# Recognition of MJ0206 by a minibinder

The surface that this 80-residue minibinder covers on MJ0206, an uncharacterized protein of *Methanocaldococcus jannaschii*, is made mostly of loops. It mixes charged side chains and small hydrogen-bonding groups with tyrosine and histidine rings. All structures and effects on binding described here come from computation, not experiment.

Target sequence: MEFIIKAKGHKNVSATHKTTLEITKEDYLTPTGHCIIGIDADKSMTDFSEEFKEKLRNAKKIIVEIEVEGIKDTIIGEGHKDLILNHPTDMVIRKSNYICPRTLMINANKSAKDINREIVKKLKEGKELIFKIIV

Starting binder: MYKMIITVKEATPYNPLSATVKTADRVIRFKFEKLPGSAPDRPVYKATIYDGGKKETLEVVLKSLEQVSNFAEDYVEDLQ

Backbone model:
Amino acid sequence: MEFIIKAKGHKNVSATHKTTLEITKEDYLTPTGHCIIGIDADKSMTDFSEEFKEKLRNAKKIIVEIEVEGIKDTIIGEGHKDLILNHPTDMVIRKSNYICPRTLMINANKSAKDINREIVKKLKEGKELIFKIIV
Amino acid sequence: MYKMIITVKEATPYNPLSATVKTADRVIRFKFEKLPGSAPDRPVYKATIYDGGKKETLEVVLKSLEQVSNFAEDYVEDLQ
Repeated sequence: MEFIIKAKGHKNVSATHKTTLEITKEDYLTPTGHCIIGIDADKSMTDFSEEFKEKLRNAKKIIVEIEVEGIKDTIIGEGHKDLILNHPTDMVIRKSNYICPRTLMINANKSAKDINREIVKKLKEGKELIFKIIV
Repeated sequence: MYKMIITVKEATPYNPLSATVKTADRVIRFKFEKLPGSAPDRPVYKATIYDGGKKETLEVVLKSLEQVSNFAEDYVEDLQ
């Protein structure tokens, strides 16, 4: 089952956060937003069906594919039955197992620091980000 | 389960907006002072961060107490 979100890069994307990666519906990014790789997201967790939320909570493996202008990167992590999955603007991939309202998945193999730097370069140019969640 | 306890205190006439993050081996404290002249829909704060004997200052947009908590959480997770 797949869920696709489109977002935009921004000149202040650094993608330097060591343990998280984030996309948001907010329309701004300051230099201190080290985990945010996409703004102006067209969807949030509030757009997840209840079936999709249950699949995420029960998933042993969640795959996120990030694509910018044909360049792809893949993040693999886990669901958890305590995932809340209703945040109106933000979703966060975590290397840790910390759960808060923004948490999409835990125990991920990559954070913002780990994604392909060619993708980050294009995100700094404001290019479109495709963020696909596969469970 | 990883534990991070985040406490946010609203500004009062006597005390600034603040947050405290406690983990197993750290207590990090945050003070936020609203910068004058910032846009009402994107208020800018000067954040002063106390991590043991270390002090850091940076600017951040905070539109709610939840965003204060999110900022503090993100900062502490980046110390890994």

The binder's helix presents Glu73, Asp74 and Glu77 to target Arg94 and Arg102. Its amino terminus lies against target Asn97 and Tyr98, and its loop residue Arg42 reaches target Tyr28. Each mutant is compared with the parent sequence, meaning the best design so far.

## Phenylalanine for Met4, aspartate for Arg42, leucine for Gln80

Taken together, these substitutions are predicted to disfavor binding strongly. In the parent's loops, Met4 rests on target Tyr98, Arg42 pairs with target Asp27, and Gln80 touches target Thr19. The mutant cannot be placed reliably, so repulsion between the new aspartate and target Asp27 is only a possible cause. The parent stays.

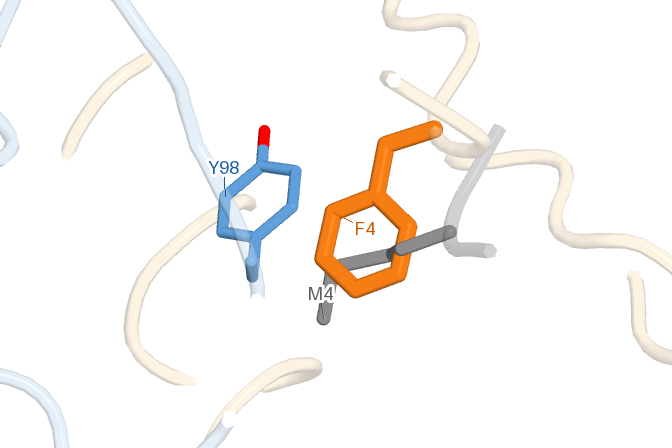
Phenylalanine in place of Met4 near target Tyr98, with the old side chain gray, the new one orange and target residues blue. The close-ups each come from a single predicted structure, whose polar contacts are dashed; the text goes by what most predictions agree on, which may be fewer bonds.

## Asparagine for Arg42, glutamate for Asp74, tyrosine for Glu77

This mutant underperforms the parent sequence in predicted binding and is set aside. It sits differently on the target, and Asn42 makes no lasting contact. Glu74 pairs with target Arg94 where aspartate paired with Arg102, while Tyr77 gives up a salt bridge to lie against target His17 and Cys35. The new contacts apparently fail to repay those lost.

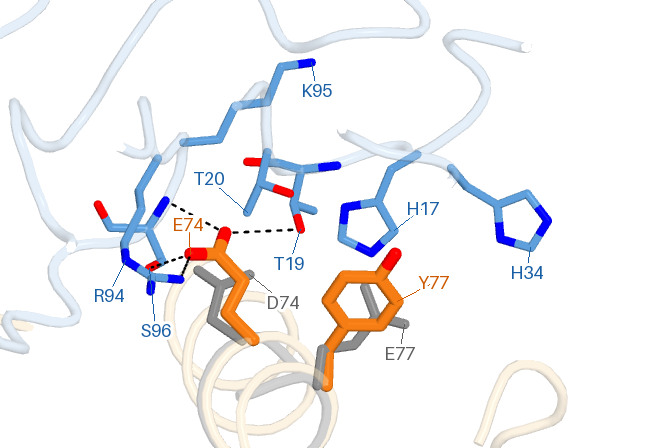
Glutamate in place of Asp74 and tyrosine in place of Glu77 near target His17, Arg94 and Ser96, with the old binder overlaid on the new pose.

## Histidine for Leu58, leucine for Gln67, glutamine for Asp78

When these substitutions are applied, binding is expected to weaken greatly, so the parent stands. Its strand residue Leu58 touches target Thr32, Gln67 grazes target Glu26 and Tyr28, and Asp78 hydrogen-bonds to the backbone of target Lys18. No dependable arrangement emerges for the mutant, leaving the cause unresolved.

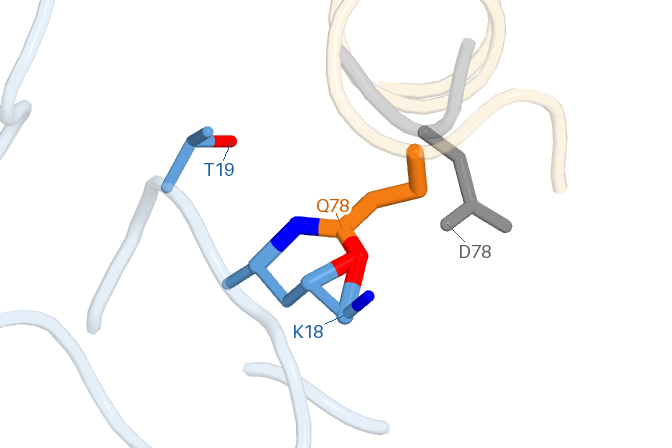
Glutamine in place of Asp78 near target Lys18 and Thr19, with the old binder overlaid on the new pose.

## Glutamine for Met1, phenylalanine for Arg42, asparagine for Asp78

As a group, these substitutions appear to favor binding in the model, and the mutant becomes the parent sequence. Phe42 keeps contact with target Tyr28, and Asn78 keeps the hydrogen bond to the backbone of target Lys18. Position 1 loses most of its packing, and the salt bridges from binder positions 42 and 63 to target Asp27 and Glu26 disappear. Pairing two aromatic rings may outweigh these losses, but no substitution is isolated.

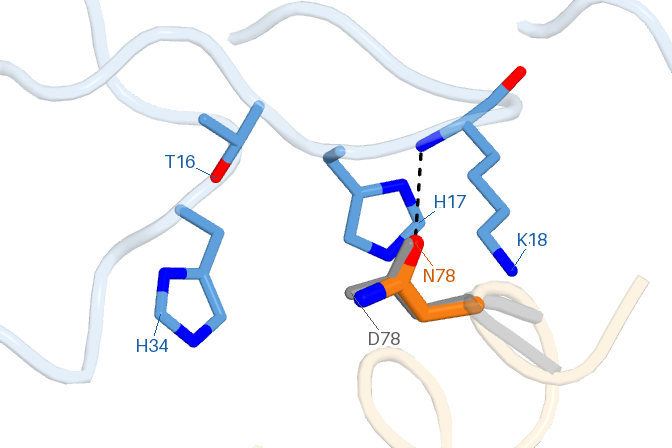
Asparagine in place of Asp78 near target His17 and Lys18.

## Serine for Asp74

The binder carrying serine in place of Asp74 roughly matches the parent in predicted binding and is not kept. Aspartate pairs with target Arg102 but lies near the like charge of target Glu22. Serine sheds both interactions and adds a hydrogen bond to target His17, so gains and losses plausibly cancel.

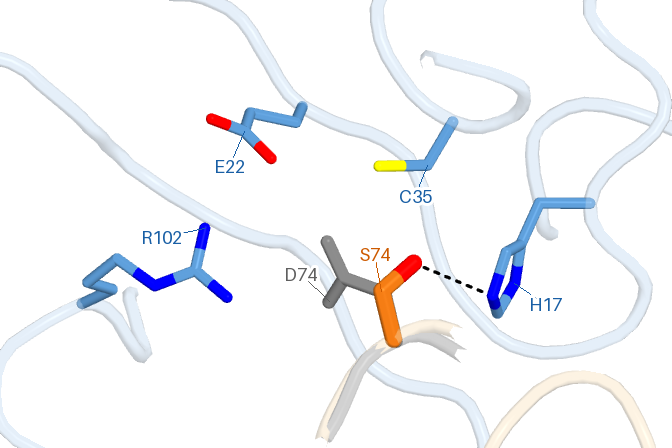
Serine in place of Asp74 near target His17, Glu22 and Arg102.

## Tyrosine for Leu58, serine for Glu66, glycine for Asp74

With these substitutions, modelled binding weakens sharply, and the parent is retained. Its Leu58 only grazes target Thr32, but Glu66 hydrogen-bonds to target His87 and Asp74 pairs with target Arg102. Removing both acids may cost these contacts, and glycine may loosen the helix, though the mutant's placement is too uncertain to tell.

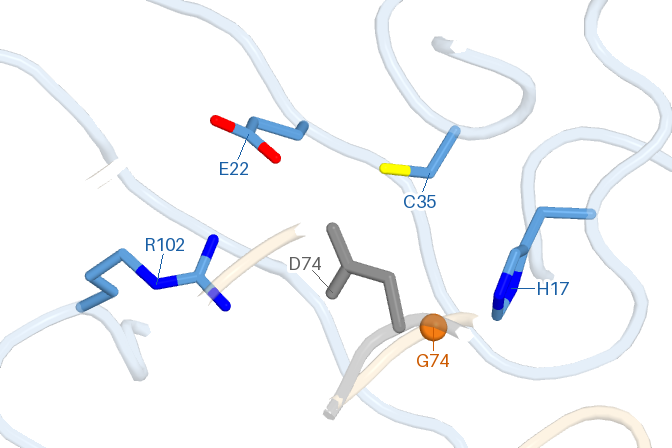
Glycine in place of Asp74 near target His17, Glu22 and Arg102.

## Histidine for Met4, methionine for Glu73, leucine for Glu77

In combination, these substitutions are predicted to disfavor binding and are dropped. Position 4 loses its contact with target Tyr98. Met73 and Leu77 both lie against that ring, but neither can replace the glutamates' salt bridges to the target arginines. Nonpolar packing seems a poor exchange for charge pairing here.

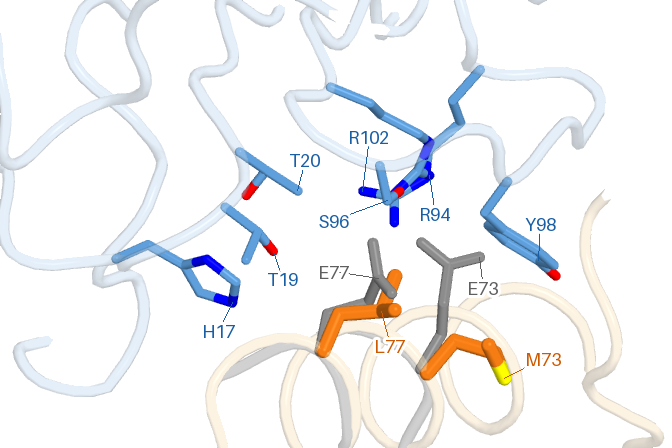
Leucine in place of Glu77 and methionine in place of Glu73 near target Arg94, Tyr98 and Arg102.

## Tryptophan for Tyr2

The mutant with tryptophan in place of Tyr2 is about level with the parent in computed binding, so tyrosine stays. Either residue rests on target Tyr98 and makes a backbone hydrogen bond to target Asn97. The larger ring apparently fits without adding much.

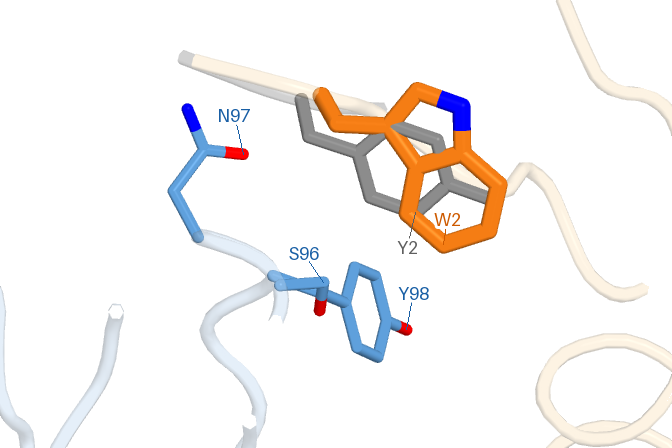
Tryptophan in place of Tyr2 near target Asn97 and Tyr98.

## Leucine for Gln1, threonine for Tyr2, serine for Gln80

When these substitutions are made, predicted binding persists essentially unchanged, and the parent remains. Thr2 trades packing on target Tyr98 for another hydrogen bond to target Asn97, and Ser80 scarcely reaches target Thr19. Leu1 settles against target His80, Asn97 and Ile99, which may help offset the missing ring.

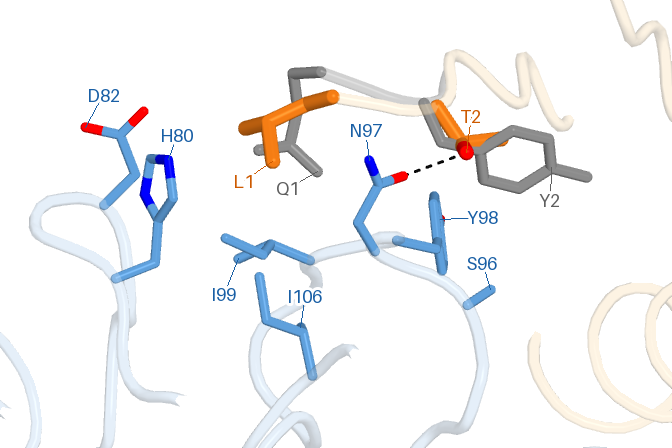
Leucine in place of Gln1 and threonine in place of Tyr2 near target His80, Asn97, Tyr98 and Ile99.

## Tyrosine for Gln1, threonine for Glu66, tyrosine for Glu73

Together, these substitutions strongly disfavor computed binding and are discarded. The parent's Gln1 makes little contact, whereas Glu66 bonds to target His87 and Glu73 bridges target Arg94 and Arg102. Loss of the acids is a reasonable suspect, but there is no trustworthy mutant complex to inspect.

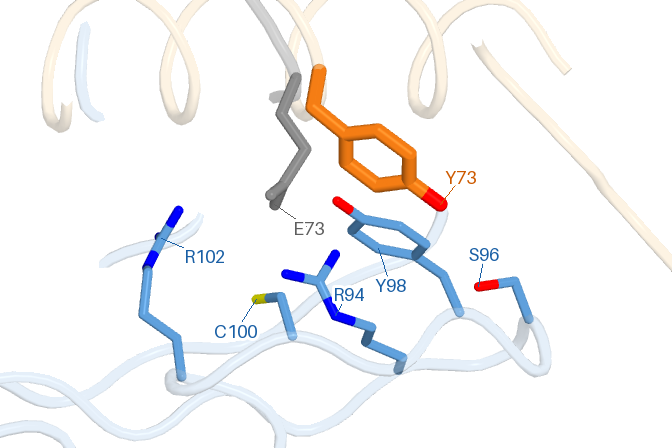
Tyrosine in place of Glu73 near target Arg94, Tyr98 and Arg102.

## Histidine for Gln67

The binder carrying histidine in place of Gln67 outperforms the parent in predicted binding and succeeds it. At this helix position, glutamine hydrogen-bonds to target Tyr28, while histidine bonds to target Glu26. The gain belongs to this substitution alone, perhaps because a carboxylate is a stronger acceptor and the ring a less flexible donor.

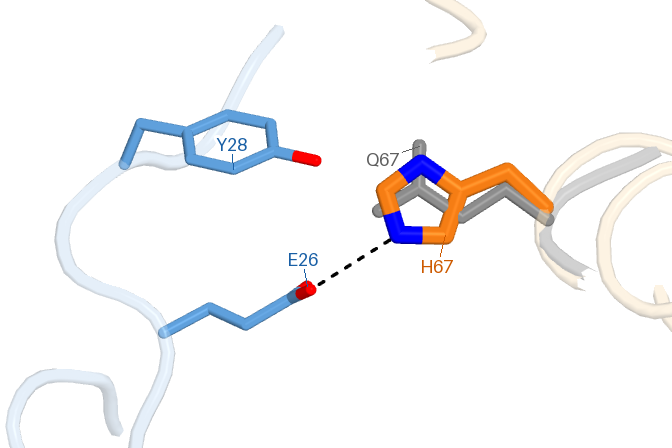
Histidine in place of Gln67 near target Glu26 and Tyr28.

## Phenylalanine for Tyr2, asparagine for Asp51, alanine for Leu58

With these substitutions applied, binding is expected to stay about the same, and the mutant is not adopted. Phe2 preserves the backbone bond to target Asn97 and the contact with target Tyr98, suggesting that the hydroxyl is dispensable. Binder strand positions 51 and 58 make little or no contact before or after.

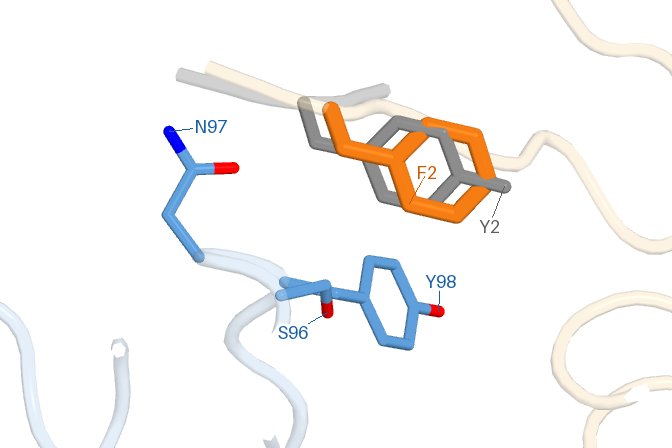
Phenylalanine in place of Tyr2 near target Asn97 and Tyr98.

## Valine for Tyr2

Taken on its own, valine in place of Tyr2 is predicted to disfavor binding, so the parent is kept. Valine retains the backbone bond to target Asn97 and still touches target Tyr98. It probably covers that ring less well than an aromatic residue does, and it cannot offer threonine's extra hydrogen bond.

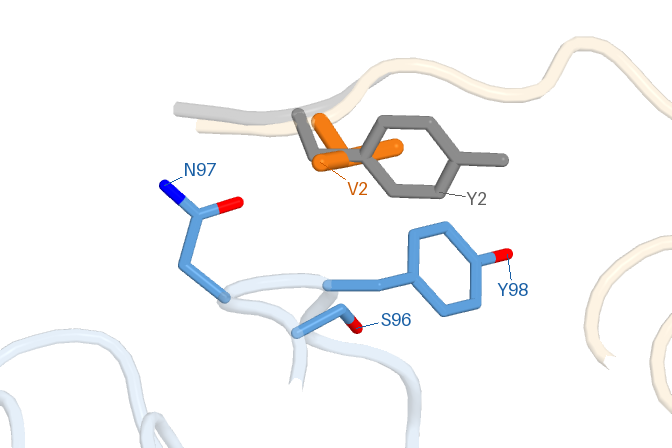
Valine in place of Tyr2 near target Asn97 and Tyr98.

## Phenylalanine for Tyr2, asparagine for Asp51, arginine for Ser69

This mutant slightly outperforms the parent in modelled binding and is carried forward. Phe2 again rests on target Tyr98, and Asn51 stays out of contact. Arg69, unlike serine, brushes that tyrosine, while binder Glu73 gains a hydrogen bond to it and packing against target Cys100. Arginine may help orient Glu73, one helical turn away, but its contribution is not isolated.

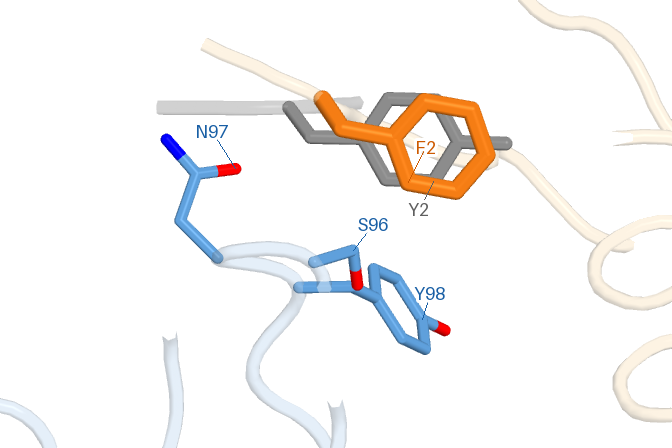
Phenylalanine in place of Tyr2 beside target Ser96, Asn97 and Tyr98.

## Methionine for Gln1, leucine for Phe2, arginine for Phe42

When these substitutions are introduced, predicted binding weakens greatly, and the parent stands. Position 1 still only skims target Asn97, Leu2 meets target Tyr98, and Arg42 meets target Tyr28. These unchanged partners do not explain so large a loss, although both target tyrosines lose an aromatic neighbor.

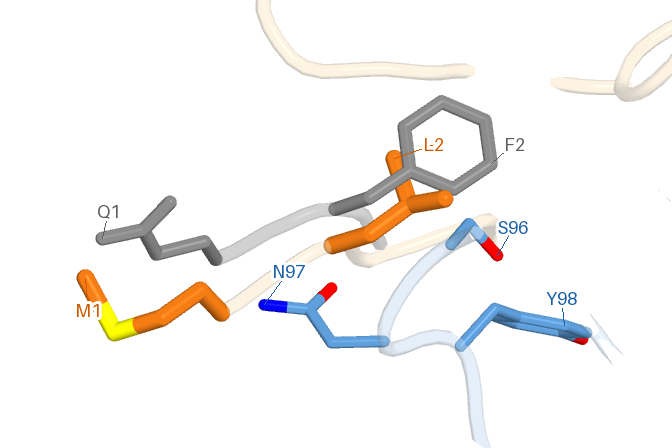
Leucine in place of Phe2 and methionine in place of Gln1 near target Asn97 and Tyr98.

## What this surface asks of a binder

The best design carries Gln1, Phe2, Phe42, Asn51, His67, Arg69 and Asn78, and is predicted to bind far better than the starting binder.

Final sequence: QFKMIITVKEATPYNPLSATVKTADRVIRFKFEKLPGSAPDFPVYKATIYNGGKKETLEVVLKSLEHVRNFAEDYVENLQ

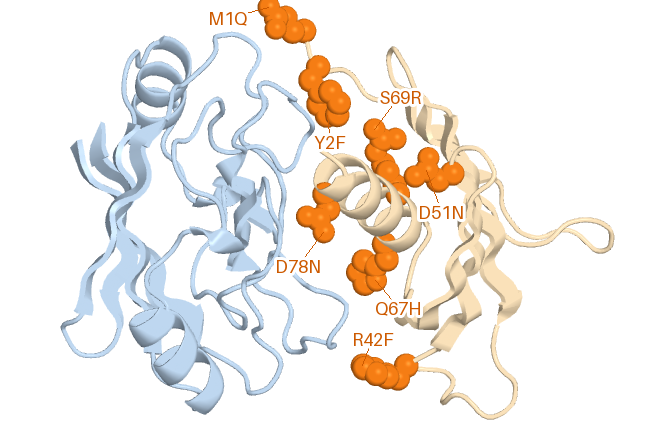
The final complex, with the target pale blue, the binder pale orange and side chains that differ from the start as orange spheres.

The predictions favor an acidic helix face, with Glu73 bridging target Arg94 and Arg102 and Glu77 engaging target Arg94 and Ser96. Hydrogen-bonding residues surround this center: Glu66 for target His87, Asn70 for target Arg102, Asn78 for the backbone of target Lys18, and His67 for target Glu26 and Tyr28. His67 is the only gain traced to a single substitution, and position 74 accepts either aspartate or serine.

On the flanks, the predictions favor aromatic rings at binder positions 2 and 42, against target Tyr98 and Tyr28 respectively, with Met4 also covering Tyr98. They argue against valine at position 2. Less directly, since the evidence comes from combined substitutions, they also discourage leucine there, giving up the ring at position 42, and replacing the glutamates at 66, 73 and 77 with uncharged side chains.